# Design review: a nanobody against a putative transcriptional regulator

The starting design is a 126-residue nanobody with no reliably predicted position on its target, a putative transcriptional regulator from Gammaproteobacteria. Every structure and outcome here reflects a computed view of the interface, and none is a laboratory measurement.

Target sequence: MKPDTENTTSTSVKAIEHRSPCPIARSLDLMGDRWTLLIMRDALFLKGRTFADFCASRERIPTNLLSDRLRKLVGLGLLDKVPYQERPPRFEYIPTERGKALKPMLRAMKVFGEQHLDGHTKT

Starting nanobody: QVQLQESGGGLVQAGGSLRLSCAASGGTFSDYIMAWFRQAPGKAREFAAGINEDGSKTDYEDSVKGRFTISRDNAKNTMYLQMNSLKPEDTAVYYCAAIYSTRRYRFSFSKLYRYWGKGTQVTVSS

The two are predicted to dock like this:
């Protein structure tokens, strides 16, 4: 008997992720805006830790967007919001082990920018 | 993702010694500031000792200074607490704690630490 009667054929409902199962697409869903990766750049390479540190970035992220992005990054487990004093309460945003996994990606983006987007003066 | 496991607790006579160990997994151990806290029955948890990432800075609660020595071996992903001249007042559950490297901290600030072990009992009998 030929397997034409196979009940396990892929004509059944395909497993559909919400938008896409592609790992690049899933990464963009989390960090594909103009600000999220710049915050992680500052935290991972420039020792940015406080809200004021991130506000001082060259790109000057608007403060309402910064608040929202930091909350998202903490919720995704890429940063931890940690108190370092109580009166008044003050916090730092510290990279997690998961957040540190973004370092190679940010380095690759930097290399691409330097090699293919260099239409202006470097420092 | 960092997991901490204490060991080396037990029953000891006053004046005796114990060495506690805290084994870490799930991260790069040398990136972490570490500490020991302790909690006696019916009391608040208190700081005992802290150590920075490479062991170059340490701090101790006054009641244990001179008797306890904190150390770490980053090659073995392990922090230690050598406890000498133990007193009945040292009876407590001892917890290890860790936080990823930062510049703004005090070792004794318990809310600083993101990761905690489950504790090991130390009992000092008179």
């Amino acid at each position: 008997m030929k397997p034409d009667t196979e009940n396990t054929t892929s004509t059944s409902v395909k497993a559909i992720e919400h938008r896409s199962p592609c790992p690049i697409a899933r990464s963009l869903d989390l960090m594909g805006d103009r600000w999220t990766l710049l915050i992680m750049r500052d935290a991972l390479f420039l020792k940015g830790r406080t809200f004021a540190d991130f506000c001082a970035s060259r790109e000057r992220i608007p403060t309402n967007l910064l608040s929202d992005r930091l909350r998202k990054l903490v919720g995704l487990g890429l940063l931890d919001k940690v108190p370092y004093q109580e009166r008044p309460p003050r916090f730092e945003y510290i990279p997690t082990e998961r957040g540190k996994a973004l370092k190679p990606m940010l380095r690759a983006m930097k290399v691409f920018g330097e090699q293919h987007l260099d239409g202006h003066t470097k420092t | 993702q960092v997991q901490l496991q204490e060991s080396g607790g037990g029953l000891v006579q006053a004046g005796g010694s114990l060495r506690l160990s805290c084994a870490a997994s799930g991260g790069t151990f040398s990136d972490y500031i570490m500490a020991w806290f302790r909690q006696a029955p019916g009391k608040a948890r208190e700081f005992a000792a802290g150590i920075n990432e490479d062991g170059s800075k340490t701090d101790y609660e006054d009641s244990v200074k001179g008797r306890f020595t904190i150390s770490r071996d980053n090659a073995k992903n392990t922090m230690y607490l050598q406890m000498n001249s133990l007193k009945p007042e040292d009876t407590a559950v001892y917890y290890c704690a860790a936080i990823y490297s930062t510049r703004r901290y005090r070792f004794s600030f318990s809310k600083l630490y993101r990761y905690w072990g489950k504790g090991t009992q130390v009992t000092v009998s008179s």

Residues are numbered sequentially along each chain, without an antibody numbering scheme.

## Trial 1: G27L

The G27L variant, altered in CDR1, is predicted to bind the target worse. Neither version settles into a clear pose, so no contact explains the decline. The starting design remains the running best.

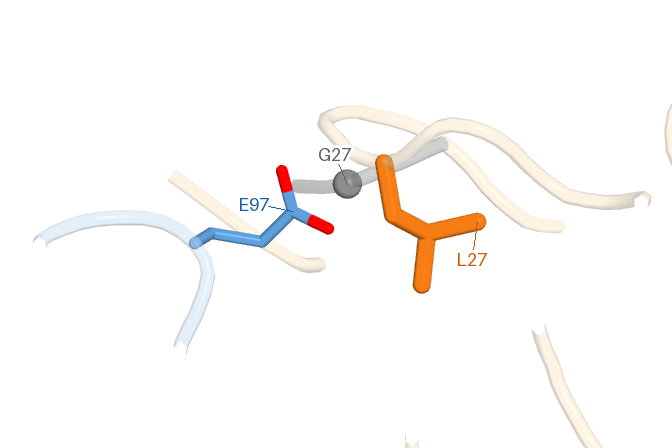
G27L near target Glu97, with the old residue gray, the new one orange and the target's residues blue. Here and below, any dashes link polar atoms that lie close in one sampled model; the text follows the consensus of the predictions, so the two can differ.

## Trial 2: Y105G

Bottom line on Y105G, in CDR3: greatly improved predicted binding. The nanobody now takes a definite pose, although its Gly105 only grazes target Tyr84 and Glu92. Removing the ring may clear an obstruction, or glycine may let the loop bend to fit. This becomes the running best.

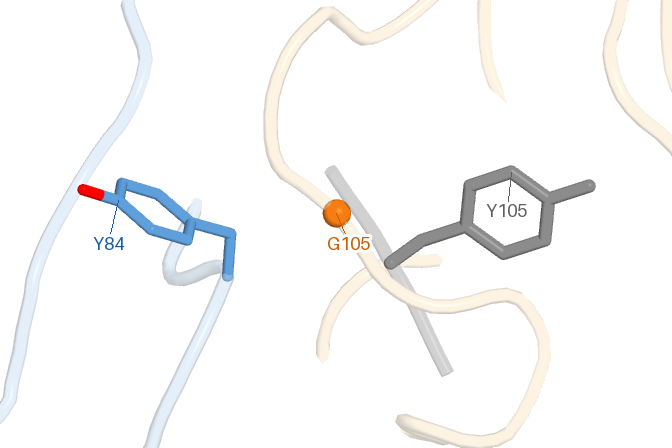
Y105G beside target Tyr84.

## Trial 3: T102D

The T102D variant is one to drop, with far worse modelled binding. In CDR3, Thr102 hydrogen-bonds to target Glu92, whereas aspartate leaves the nanobody without a dependable pose. Putting one carboxylate beside another probably turns attraction into repulsion.

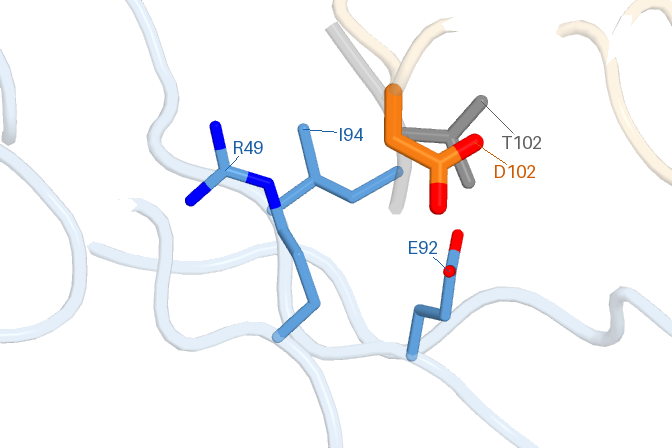
T102D among target Arg49, Glu92 and Ile94.

## Trial 4: Y32D and R114N

The predicted effect of Y32D with R114N is that binding gets much weaker. Beforehand, CDR1's Tyr32 hydrogen-bonds to target Glu97, and CDR3's Arg114 lies against target Asp80 in a salt bridge. Afterward, no clear placement emerges. Both swaps make the binder more negative opposite acidic residues, a plausible cause, but their effects cannot be separated.

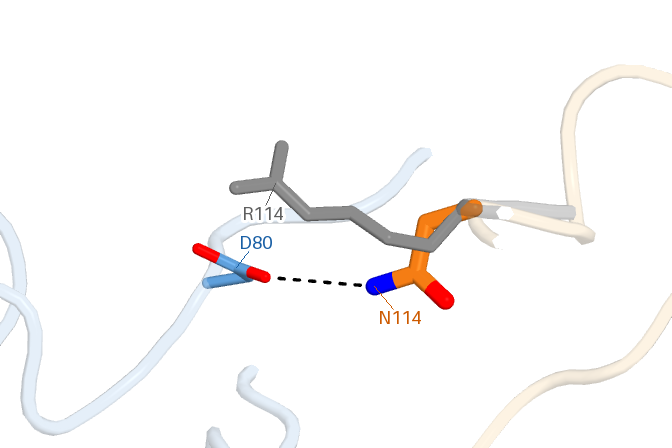
R114N opposite target Asp80.

## Trial 5: R103F

The R103F variant is expected to bind the target far worse. Arg103 in CDR3 rests against target Arg49 and Asp53, forming a salt bridge with the latter and a backbone hydrogen bond to target Glu92. With phenylalanine the pose becomes uncertain, perhaps because a neutral ring cannot replace the charge pairing.

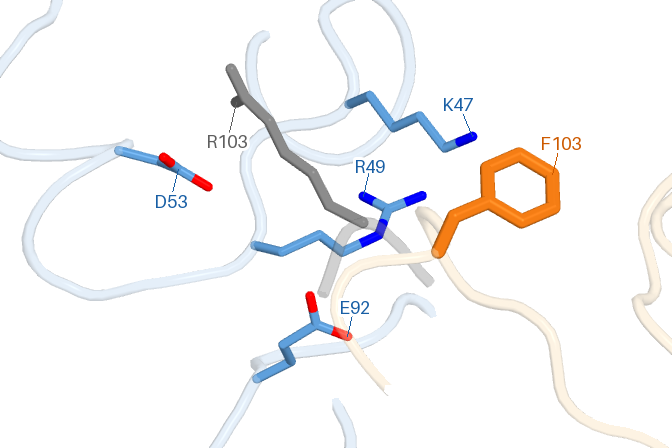
R103F laid onto the earlier design's pose, with target Lys47, Arg49, Asp53 and Glu92.

## Trial 6: R104Y

Bottom line on R104Y: improved binding in the prediction. Arg104 in CDR3 touches target Thr50, Tyr84 and Glu92 and forms a salt bridge with target Asp53. Tyrosine keeps that packing and the backbone hydrogen bond to Glu92, trades the bridge for a hydrogen bond, and adds packing against target Arg49 and Asp53.

The ring seems to fill this site more fully while still offering the acid a polar partner. R104Y joins Y105G in the running best.

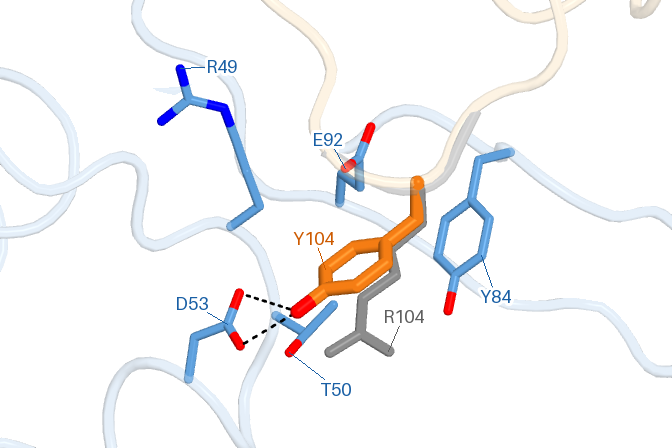
R104Y among target Arg49, Thr50, Asp53, Tyr84 and Glu92.

## Trial 7: F109N

The F109N variant is dropped, as its computed binding is worse. Phe109 in CDR3 covers the target stretch from Pro83 to Glu86, while asparagine only hydrogen-bonds to the Pro83 backbone. Binder Lys111 gains contact with Pro83, but binder Tyr104 and Leu112 lose their packing against target Asp53 and Tyr84, respectively. The new bond apparently cannot make up for a broad aromatic face.

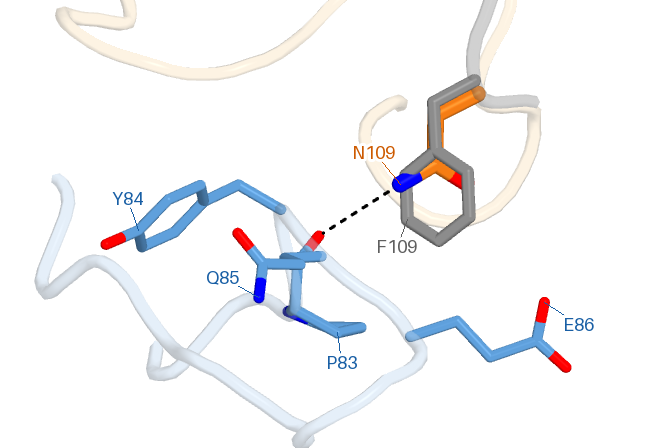
F109N along target Pro83, Tyr84, Gln85 and Glu86.

## Trial 8: T102K and Y104L

The expected effect of T102K with Y104L is much weaker binding. Binder Thr102 bonds to target Glu92, and binder Tyr104 packs broadly while bonding to target Asp53, but the variant has no trustworthy pose. Lysine may be too long despite its complementary charge, or leucine may be a poor substitute for the ring. Neither swap can be singled out.

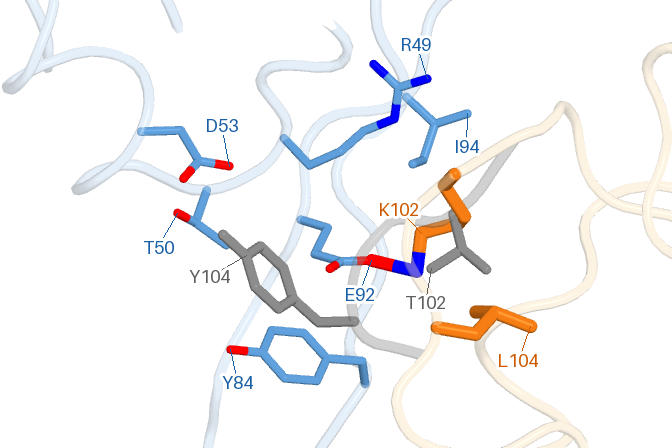
T102K and Y104L with target Arg49, Thr50, Asp53, Tyr84, Glu92 and Ile94.

## Trial 9: S101E

The S101E variant is predicted to bind the target about equally. Ser101 in CDR3 hydrogen-bonds to target Lys47. Glutamate gives that up for a salt bridge with target Arg49, while the backbone hydrogen bond to Arg49 persists. The exchange appears to balance out, and the running best keeps serine.

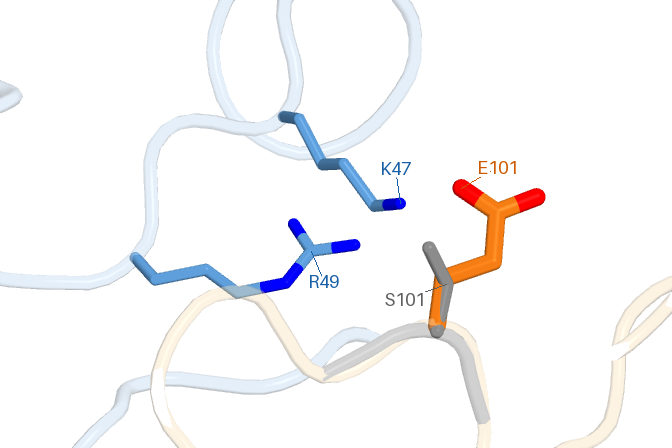
S101E beside target Lys47 and Arg49.

## Trial 10: R103Y

Bottom line on R103Y: much poorer modelled binding. In the running best, binder Arg103 lies along target Lys47 and Arg49, bonds to the Lys47 backbone, and retains its links to target Asp53 and Glu92. Tyrosine, like phenylalanine, leaves the placement unresolved. An added hydroxyl does not rescue the ring, which suggests a need for arginine's charge and flexible reach.

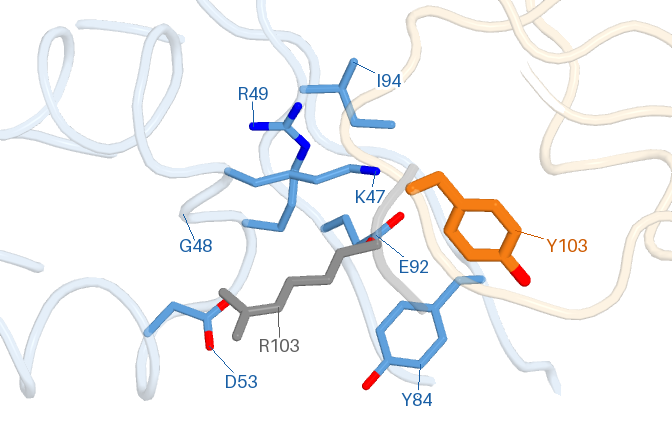
R103Y laid onto the earlier design's pose, with target residues including Lys47, Arg49, Asp53 and Glu92.

## Trial 11: D31W

The D31W variant is set aside, with far worse predicted binding. Asp31 in CDR1 forms a salt bridge with target Lys100, and with tryptophan no convincing pose remains. The cause could be the added bulk, the lost charge or both.

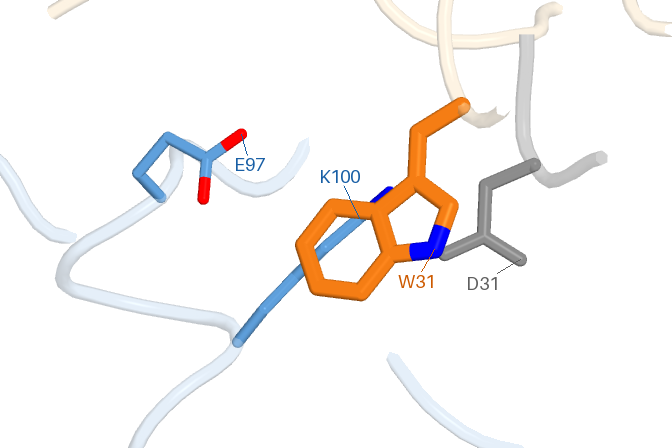
D31W near target Glu97 and Lys100.

## Trial 12: Y104V

The computed effect of Y104V is that binding gets far weaker. Binder Tyr104 spans target Arg49, Thr50, Asp53, Tyr84 and Glu92, whereas the valine variant finds no settled position. A short, branched side chain probably cannot cover that surface, and it has no polar group for Asp53.

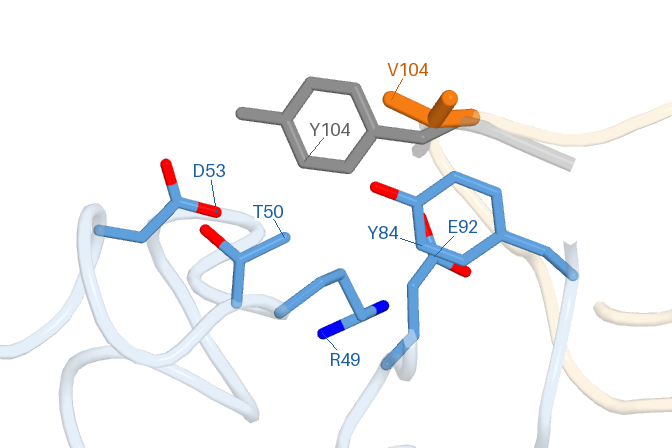
Y104V among target Arg49, Thr50, Asp53, Tyr84 and Glu92.

## Trial 13: L112F

The L112F variant is expected to bind the target worse. Leu112 in CDR3 touches target Tyr84, and phenylalanine also reaches target Val82, Glu92 and Ile94. Nearby, binder Thr102 gains a backbone hydrogen bond to target Lys47, while binder Arg103 loses its bond to that residue's backbone and gains packing against target Asp53.

These contacts do not readily explain the decline, though the larger ring may strain the loop. Leucine stays.

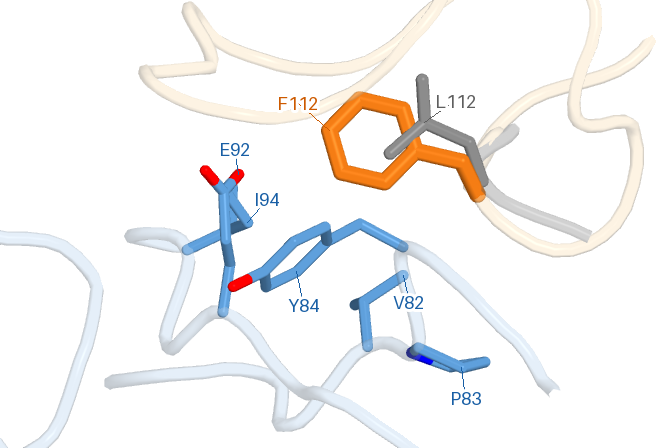
L112F against target Val82, Pro83, Tyr84, Glu92 and Ile94.

## Trial 14: S101Q and T102S

Bottom line on S101Q with T102S: improved predicted binding. Binder Gln101 keeps the backbone hydrogen bond to target Arg49 and replaces serine's bond to target Lys47 with another to Arg49. Binder Ser102 bonds to target Glu92 as threonine does. Meanwhile, target Lys100 loses its salt bridge with binder Asp31 and gains a hydrogen bond with binder Tyr32.

Glutamine's reach or serine's smaller size may help the loop settle, but neither swap is tested alone. Both enter the running best.

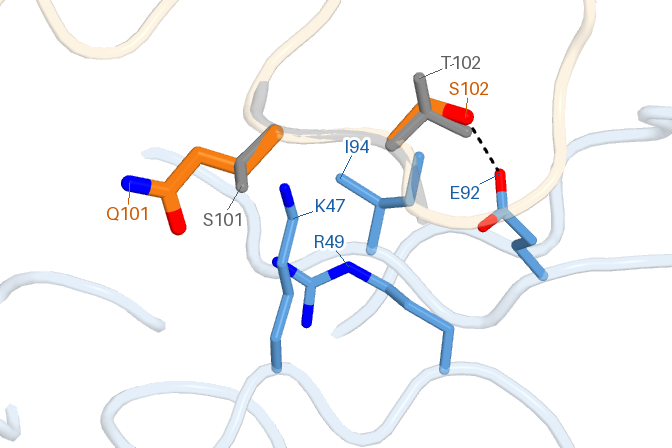
S101Q and T102S with target Lys47, Arg49, Glu92 and Ile94.

## Trial 15: Y100Q

The Y100Q variant is one to drop, as modelled binding is far worse. Tyr100 in CDR3 sits against target Ile94, Pro95 and Lys100. Glutamine loses Pro95, keeps the others and adds a hydrogen bond to Lys100. That lysine switches from binder Tyr32 back to binder Asp31, and binder Glu53 loses its salt bridge with target Lys47. This largely nonpolar patch seems better served by a ring than by an amide.

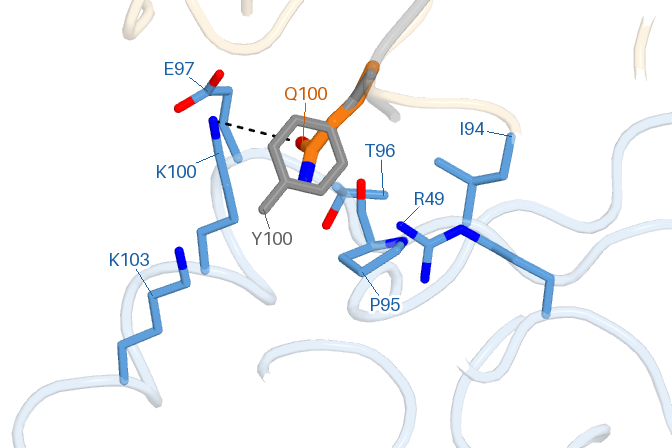
Y100Q with target residues including Ile94, Pro95, Glu97 and Lys100.

## Trial 16: F109Y

The predicted effect of F109Y is that binding gets neither stronger nor weaker. Tyrosine covers target Pro83 through Glu86 just as phenylalanine does, although binder Arg114 loses its packing against target Asp80. Read alongside F109N, this suggests that the ring matters and the hydroxyl adds little. The running best keeps phenylalanine.

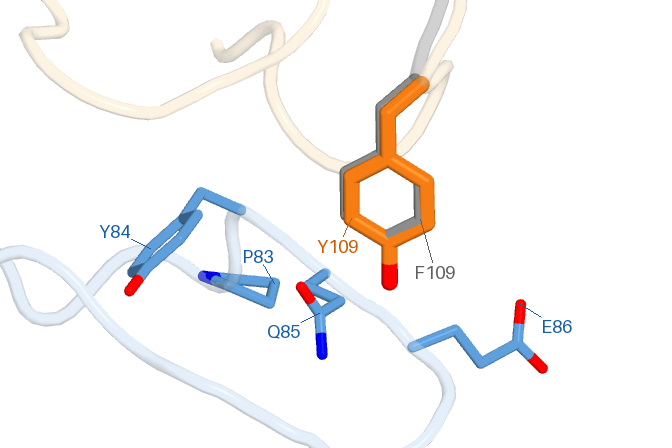
F109Y along target Pro83, Tyr84, Gln85 and Glu86.

## Trial 17: Y104R

The Y104R variant is computed to bind the target worse. Restoring arginine brings back its salt bridge with target Asp53 but gives up tyrosine's packing against target Arg49 and Asp53. Salt bridges also disappear between binder Arg103 and target Asp53, and between binder Glu53 and target Lys47. The adjacent arginines may compete for the same acid, and the result agrees with trial 6 in favoring tyrosine, which stays.

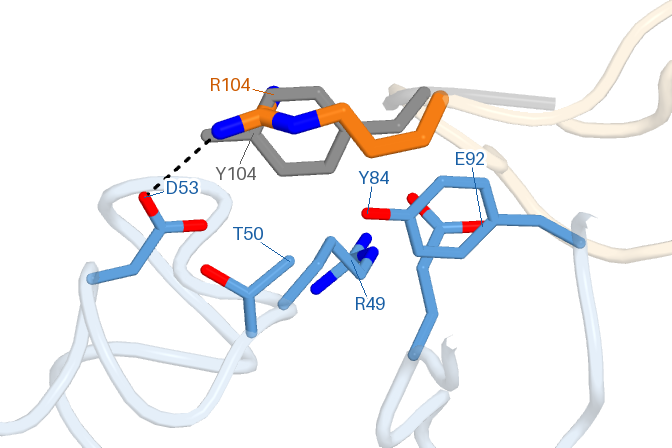
Y104R among target Arg49, Thr50, Asp53, Tyr84 and Glu92.

## The final design

The overall best comes from trial 14 and carries S101Q, T102S, R104Y and Y105G. Its predicted binding is far better than that of the starting design, with moderate confidence in the modelled interface.

Final nanobody: QVQLQESGGGLVQAGGSLRLSCAASGGTFSDYIMAWFRQAPGKAREFAAGINEDGSKTDYEDSVKGRFTISRDNAKNTMYLQMNSLKPEDTAVYYCAAIYQSRYGRFSFSKLYRYWGKGTQVTVSS

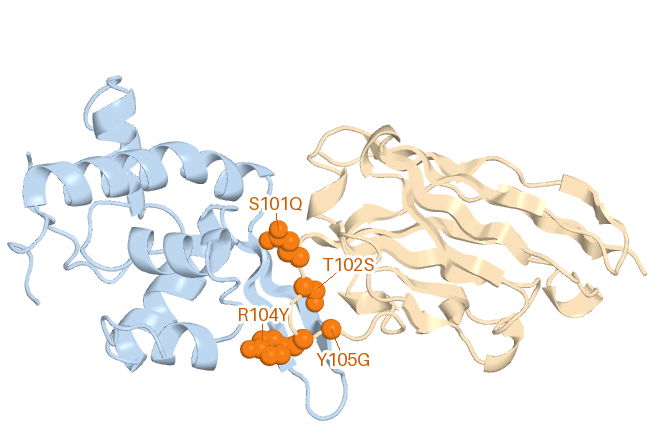
The final complex, with the target pale blue, the binder pale orange and side chains that differ from the start as orange spheres.

## What this target wants from a binder

The predictions favor an interface carried by CDR3, with glycine rather than tyrosine at binder position 105. At its center, binder Arg103 supplies a positive charge for target Asp53, binder Tyr104 adds broad packing and a hydrogen bond, and both make backbone bonds to target Glu92. Binder position 102 suits a small hydroxyl side chain, while position 101 tolerates several polar ones.

On either side, the predictions favor aromatic rings: binder Tyr100 over target Ile94 and Pro95, and phenylalanine or tyrosine at binder position 109 along target Pro83 to Glu86. Around the edge, binder Tyr32, Glu53, Lys111 and Arg114 pair with target Glu97, Lys47, Glu86 and Asp80, respectively, though none is tested alone.

The binder changes to avoid are an acid at 102, aromatics at 103, valine or arginine at 104, amides in place of the rings at 100 and 109, bulky rings at 31 and 112, and Y32D combined with R114N. Extra contacts alone do not ensure better predicted binding, so each swap is best judged by its effect on the whole loop.